# Shaping a minibinder against the Thoeris protein ThsB

A helical lysine, with a tryptophan for company, gave this binding site its character. The target was the TIR-like domain-containing Thoeris protein ThsB from an archaeon, and the binder was an 81-residue miniprotein. Every structure and binding outcome here came from computer prediction, with nothing measured.

The target: MKKRVYYAHSIKNYDTSREVRELAYLNKEFTVFNPKNEIRWNSLTKMTPYFEAVKKSDILVASEYKNHVGRGVYDEISIALSNSIPSFVLRKEHNFKLLEIQALKLDDIYDWKVYYGIIIT

The starting binder: MSKVVQDFERAMIRAVLGVDPDPKDAERVLKIVKKKYKEALKQVTDPDERDELKVLFFDVAEYAHFKAGVPYFDKEAFDHQ

The predicted pose of the binder on its target:
Amino acid sequence: MKKRVYYAHSIKNYDTSREVRELAYLNKEFTVFNPKNEIRWNSLTKMTPYFEAVKKSDILVASEYKNHVGRGVYDEISIALSNSIPSFVLRKEHNFKLLEIQALKLDDIYDWKVYYGIIIT
Amino acid sequence: MSKVVQDFERAMIRAVLGVDPDPKDAERVLKIVKKKYKEALKQVTDPDERDELKVLFFDVAEYAHFKAGVPYFDKEAFDHQ
């Protein structure tokens, strides 16, 4: 009876303490599809298997990073929104509450060069 | 953020600013930063700070491949260290 969630998170967060805490939270309420465990990166198919898994899910939950999302996560959210799949951001600062995403902006993508002041935008 | 993490962050920034567009130079920088990363992990026990070190290391790896013009990033190789 639990809804299936696509857990969208950056490869930078794979095998981190953050991943463990976020999965513990999500597993209480959802059947979690974790692309880390289910999909192996393939340079020929790239993001296609990830997008197909998103389309099969009831909801998408994105893990934010430094108040942003990675490019891959951004693209996964874009696919979910385009397919009318409810999408949320899981934020530690909000006691792990889900905050619904209605739209995306390019500024939502984490660019570490901008974040650390290496380039100016 | 501890001094160890701050020192590693500065080392990461300095390393990426010095990378030439050459695969061998990117590999050299990546080896140096990976060694510093492993040494920093031995000094940091806080899980959140250890996570931050890993993210900083991934940022260096991503940049080094980009500067070297190598289009492939093997995530599995980095995860299995």

That lysine was the target's K12, and the tryptophan its W112. The binder laid helix 3 across both, with helix 1 alongside. Each step placed mutations on the best design so far, the template, and was compared with it.

## M12L/E52K/K54E

We began with binder E52 in a salt bridge to target K66, K54 hydrogen-bonded to the target's Y14 backbone, and M12 without a steady partner. The mutations were predicted to impair binding severely, and no reliable pose emerged. Charge reversal was the likely culprit, setting lysine against lysine and an acid near backbone oxygens.

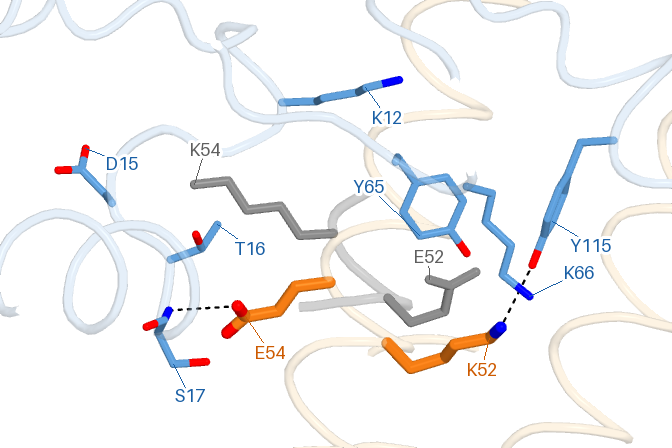
K54E and E52K near target K12, D15 and K66, with old side chains gray, new ones orange and target residues blue. Only one of the repeated predictions is pictured each time, with dashes for its possible hydrogen bonds; the text goes by what most predictions agree on, which may be fewer bonds.

## E9H/D48L/F73M

Binder E9 leaned on and hydrogen-bonded to target Y116, D48 paired with target R21 and K92, and F73 had no lasting contact. Predicted affinity decreased, and the pose became uncertain. Leucine cannot form salt bridges, which may explain the loss.

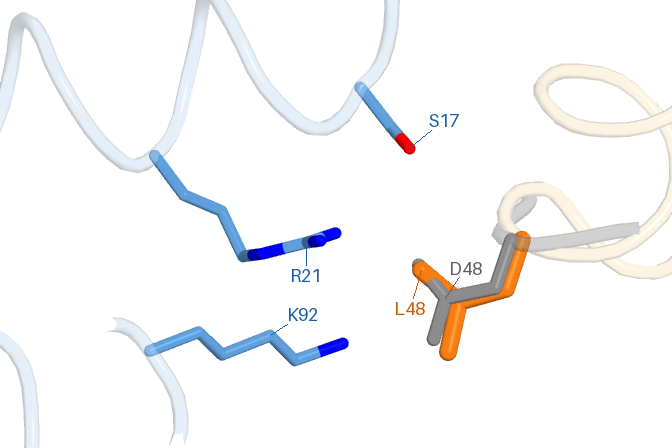
D48L beside target S17, R21 and K92.

## K54L/E76P

This step replaced K54, with its bond to the target backbone, and the unengaged binder E76. It brought a predicted loss and no dependable pose. Perhaps leucine suited that polar edge poorly, or proline constrained the binder's loop.

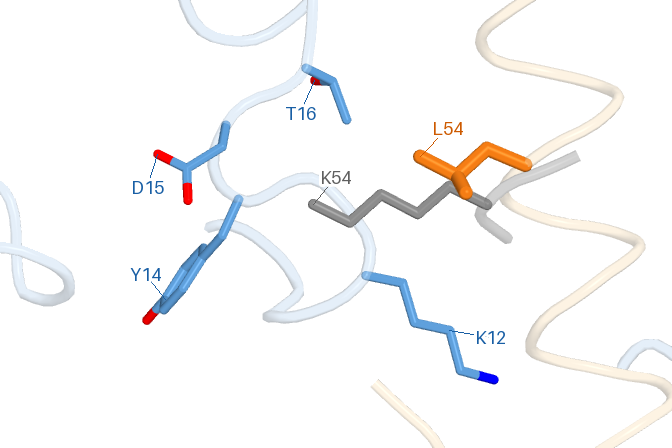
K54L beside target K12, Y14, D15 and T16.

## M12F/V55W/K75F

Of these binder residues, only V55 held the target, resting against K12 and Y65. The set was expected to reduce affinity, and the binder could not be placed reliably. Tryptophan may have been too bulky for valine's space.

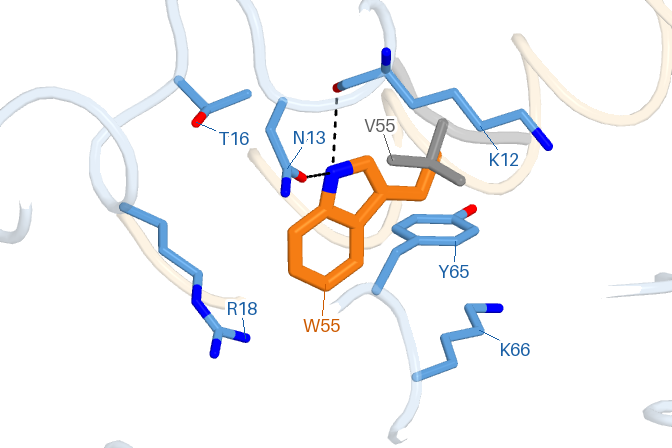
V55W among target K12, R18 and Y65.

## D51A/Y63K

Binder D51 sat against target T16 and hydrogen-bonded to S17 and the backbone of S17 and R18, while Y63 lay on target W112 and K113. Predicted affinity fell sharply, leaving no credible pose. Alanine cannot accept those bonds, and the new lysine probably faced repulsion from K113.

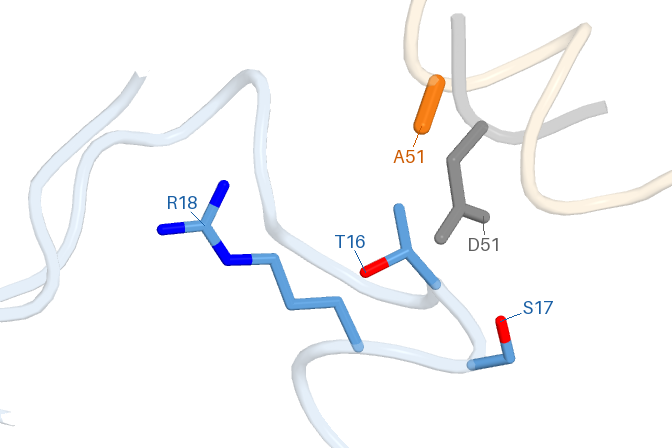
D51A beside target T16, S17 and R18.

## D59E/K67V/F73E/A77N

Binder D59 bridged to target K12 and touched W112, whereas the other three had no steady contacts. These mutations were predicted to improve binding, and the variant became the template.

The pose shifted. E59 kept the bridge, lay against both residues and hydrogen-bonded to W112. E73 met target W41, hydrogen-bonded to S43 and paired with K46, while binder F78 reached target M47. N77 grazed target I11, and V67 stayed clear. Glutamate's longer reach and the loop's grip may both have helped.

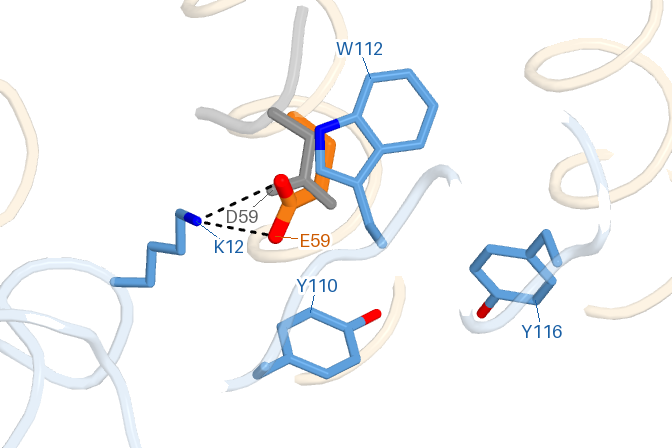
D59E beside target K12, W112 and Y116.

## D51L/V55L

On the new template, D51 still bonded to target S17 and R18, and V55 rested on target Y65. The result was a predicted loss, with the pose unresolved. Like alanine, leucine offered no hydrogen-bond acceptor at position 51, a plausible cause.

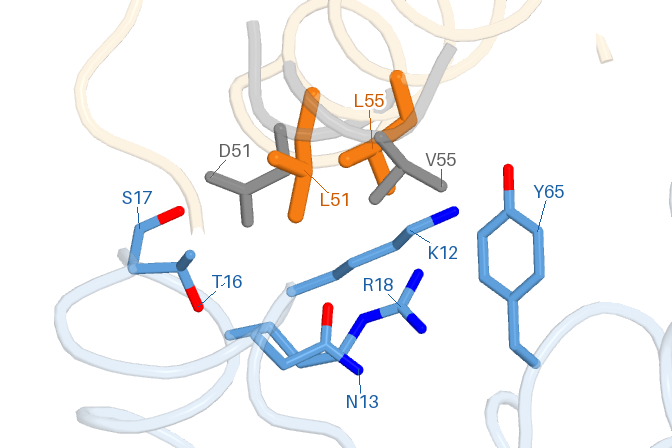
D51L and V55L near target S17, R18 and Y65.

## M12V/P47T/E52W

Binder E52 now hydrogen-bonded to target Y65 as well as bridging to K66. P47 brushed target S17 and R21, and M12 remained unengaged. The mutations were predicted to impair binding and gave no trustworthy pose. Trading the acid for a bulky ring probably cost those polar contacts.

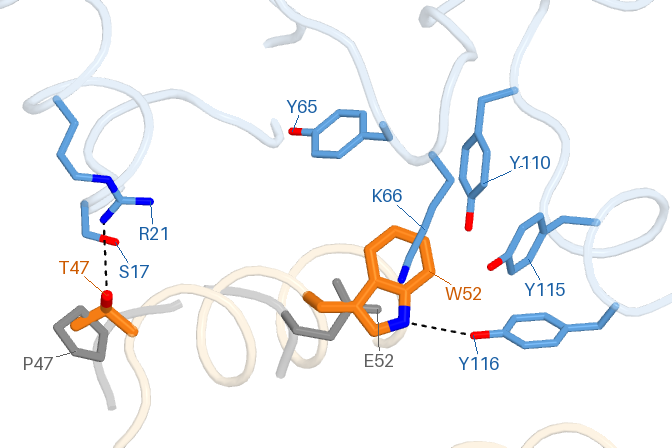
E52W and P47T near target S17, R21, Y65 and K66.

## I13N/E59Y

Binder I13 nestled against target Y116 and I118, while E59 held target K12 and W112. Predicted affinity decreased, and no pose stood out. Asparagine likely matched the hydrophobic patch poorly, and tyrosine could not supply a salt bridge.

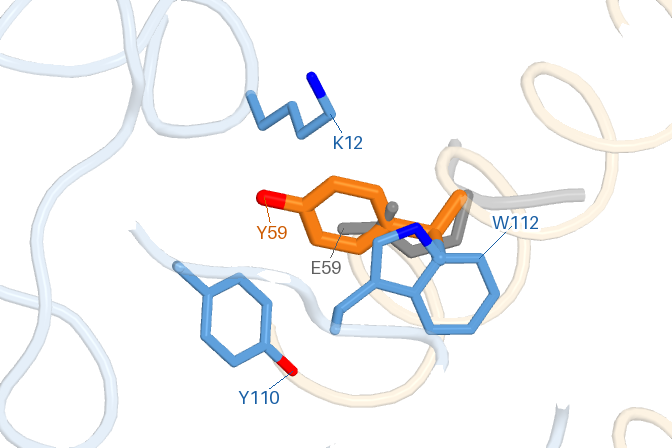
E59Y beside target K12, Y110 and W112.

## D51M/L56I

Here the mutations replaced D51, bonded to target S17 and R18, and L56, which lay on target Y116. A large predicted loss followed, without a convincing pose. Another nonpolar residue at 51 strengthened the case for aspartate, although isoleucine's branching may also have mattered.

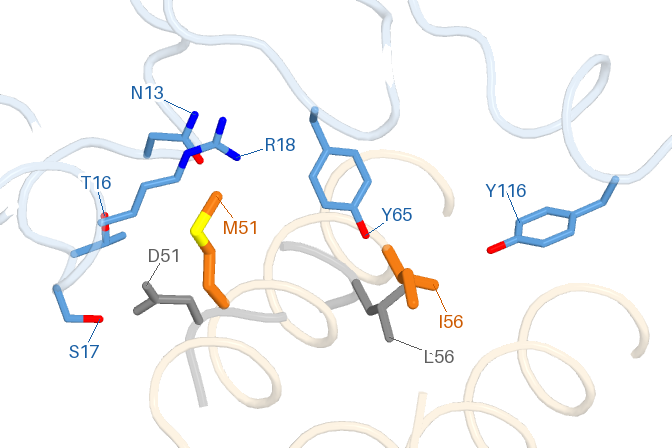
D51M and L56I near target S17, R18 and Y116.

## E73F/F78Y

In the binder's loop, E73 engaged target W41, S43 and K46, and F78 rested on W41, K46 and M47. Predicted affinity was essentially unchanged, so the template stayed. F73 only skimmed W41, while Y78 kept W41 and M47 and hydrogen-bonded to target D75. Either that bond compensated, or E73's contacts mattered little.

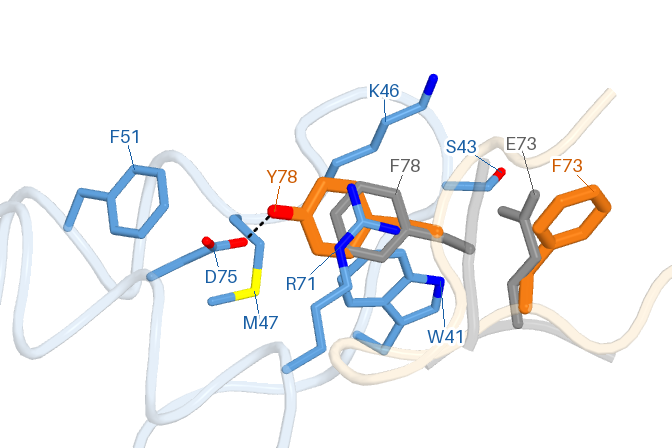
F78Y and E73F near target W41, K46, M47 and D75.

## K75Y/E76L

Binder K75 lay among target I11, W41, M47 and Y50, bonding to the H9 backbone and pairing with the target's E76. The binder's own E76 touched target S10, I11 and G70 and bonded to the backbone of R71 and G72. The pair was expected to reduce affinity greatly, and the pose was indeterminate. This pocket apparently needed charged side-chain tips in at least one position.

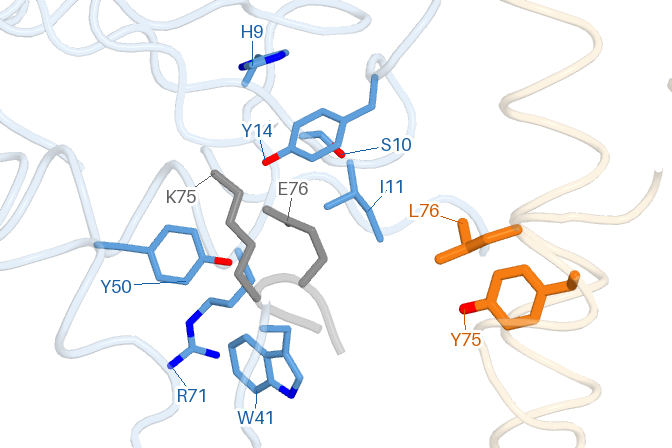
K75Y and E76L, laid onto the template's pose, near target H9, I11, W41 and R71.

## E9M/P47S

Binder E9 both touched and hydrogen-bonded to target Y116, and P47 lightly met target S17 and R21. Predicted binding held about level, and the template was retained. M9 still lay on Y116, and the S47 backbone bonded to S17. Binder E52 gained a bond to Y116 and Y63 reached target I120, while I13 left Y116. E9's hydrogen bond seemed dispensable.

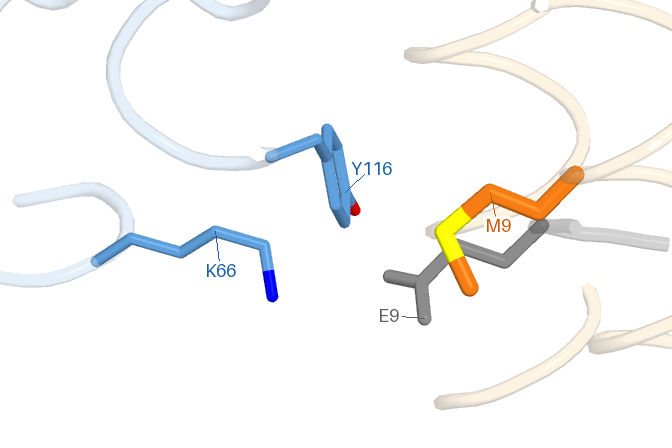
E9M beside target K66 and Y116.

## I13F/E52D/H80K

Binder I13 contacted target Y116 and I118, E52 held target Y65 and K66, and H80 just reached target R71. These mutations were predicted to impair binding, and no firm pose was found. Aspartate may have been too short, phenylalanine too large, or lysine unwelcome near arginine.

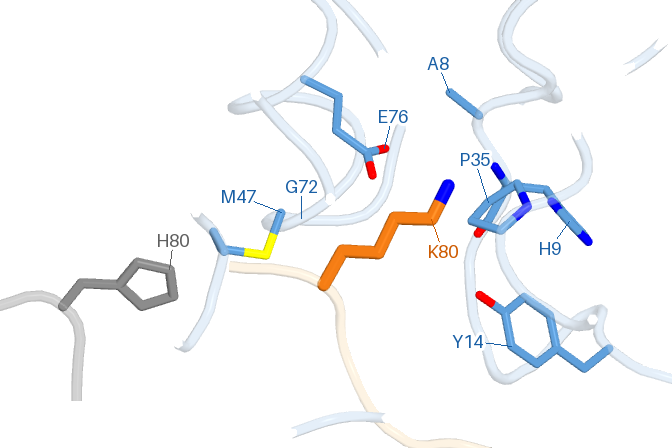
H80K, laid onto the template's pose, near target H9, M47 and E76.

## D20H/K54R/D79I

Binder K54 hydrogen-bonded to the backbone of target Y14 and D15, while D20 and D79 had no steady partners. Predicted affinity increased, and this variant took over as template.

The pose moved, with R54 merely brushing target K12, Y14, D15 and T16, I79 grazing D15, and H20 making no lasting contact. Binder V16 gained target I118, but F78 lost W41 and M47. These contacts did not explain the gain.

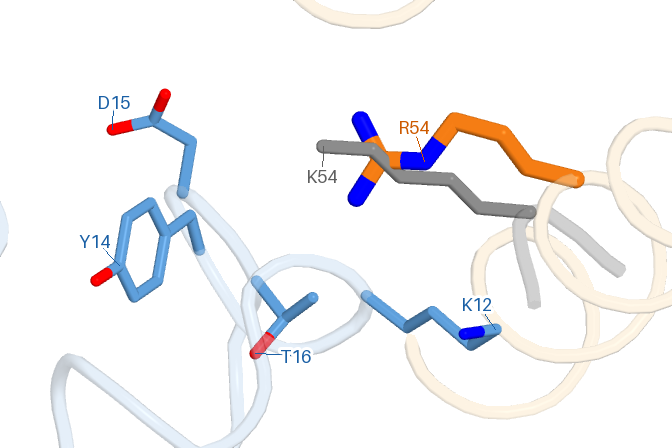
K54R beside target K12, Y14, D15 and T16.

## R54K/Y63E

R54 had only that light touch, and Y63 still lay on target W112 and K113. The pair was expected to enhance affinity and was carried forward.

K54 recovered its backbone bonds, and E63 kept tyrosine's contacts while adding a salt bridge to K113. Binder P47 and D51 gained contacts with target S17, and L56 with W112. Meanwhile I13 left Y116, V16 left I118, and E59 lost its hydrogen bond to W112. Charge pairing at 63 would fit the earlier loss with lysine, though neither mutation was tested alone.

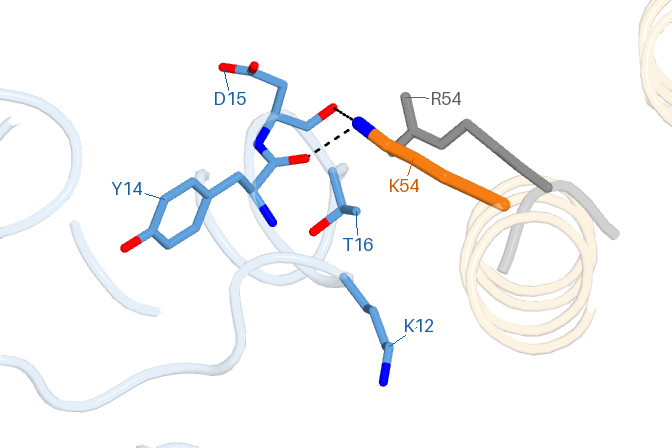
R54K beside target K12, Y14, D15 and T16.

## R10K/F58K

Binder F58 rested on target K12, and R10 had no steady contact. This step gave a predicted gain and a new template.

K10 remained unengaged. K58 still lay along K12 but also hydrogen-bonded to the backbone of target I11, K12 and Y14, taking over Y14 from K54. Binder D51 added a salt bridge to target R21. Lysine probably supplied a donor for backbone oxygens that phenylalanine could not satisfy.

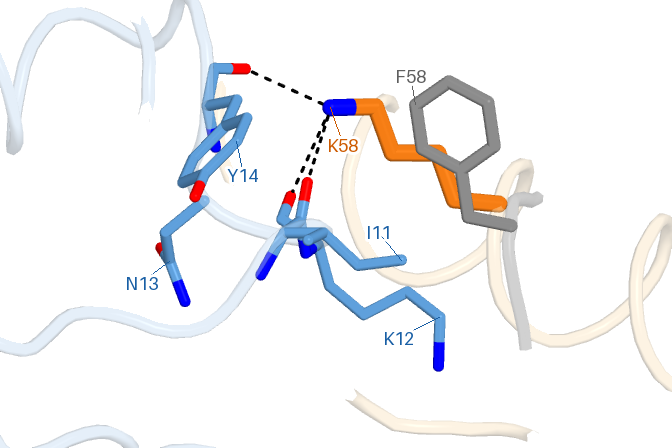
F58K beside target I11, K12, N13 and Y14.

## What the target wanted

That template was the best design overall, with a confidently modelled interface and a large predicted gain over the start. It carried R10K/D20H/F58K/D59E/Y63E/K67V/F73E/A77N/D79I.

Its sequence: MSKVVQDFEKAMIRAVLGVHPDPKDAERVLKIVKKKYKEALKQVTDPDERDELKVLFKEVAEEAHFVAGVPYEDKENFIHQ

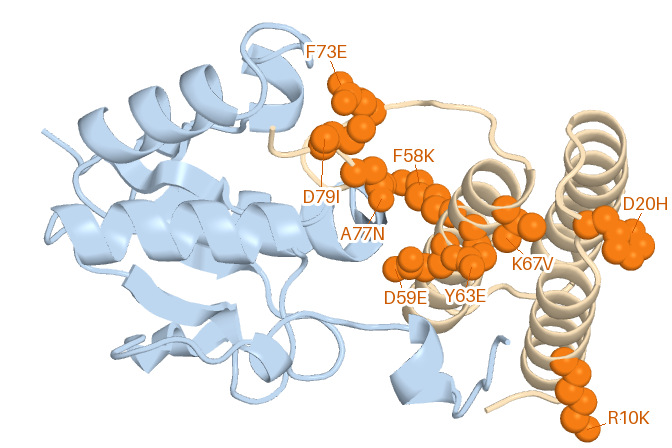
The final complex, with the target pale blue, the binder pale orange and side chains that differ from the start as orange spheres.

Because mutations always came in groups, single-position preferences remained inferences. The predictions favored a helix 3 rich in acids facing the target's basic residues: binder D48 toward R21 and K92, E52 toward K66, E59 and E62 toward K12, and E63 toward K113. They also favored aspartate at 51, against the target's S17 and R18 backbone, and lysines at 54 and 58 to meet its backbone oxygens.

Between these, modest hydrophobic side chains at binder 13, 16, 55, 56 and 60 covered target Y65, W112, Y116 and I118. In the binder's loop, the predictions favored keeping K75 and E76, with an aromatic at 78, while positions 9 and 73 appeared more forgiving.

The changes to avoid, judging by predicted losses, were nonpolar residues at 51, added bulk at 55, lysines facing target lysines, and hydrophobic replacements for the acids at 48, 52 and 59 or the charged pair at 75 and 76.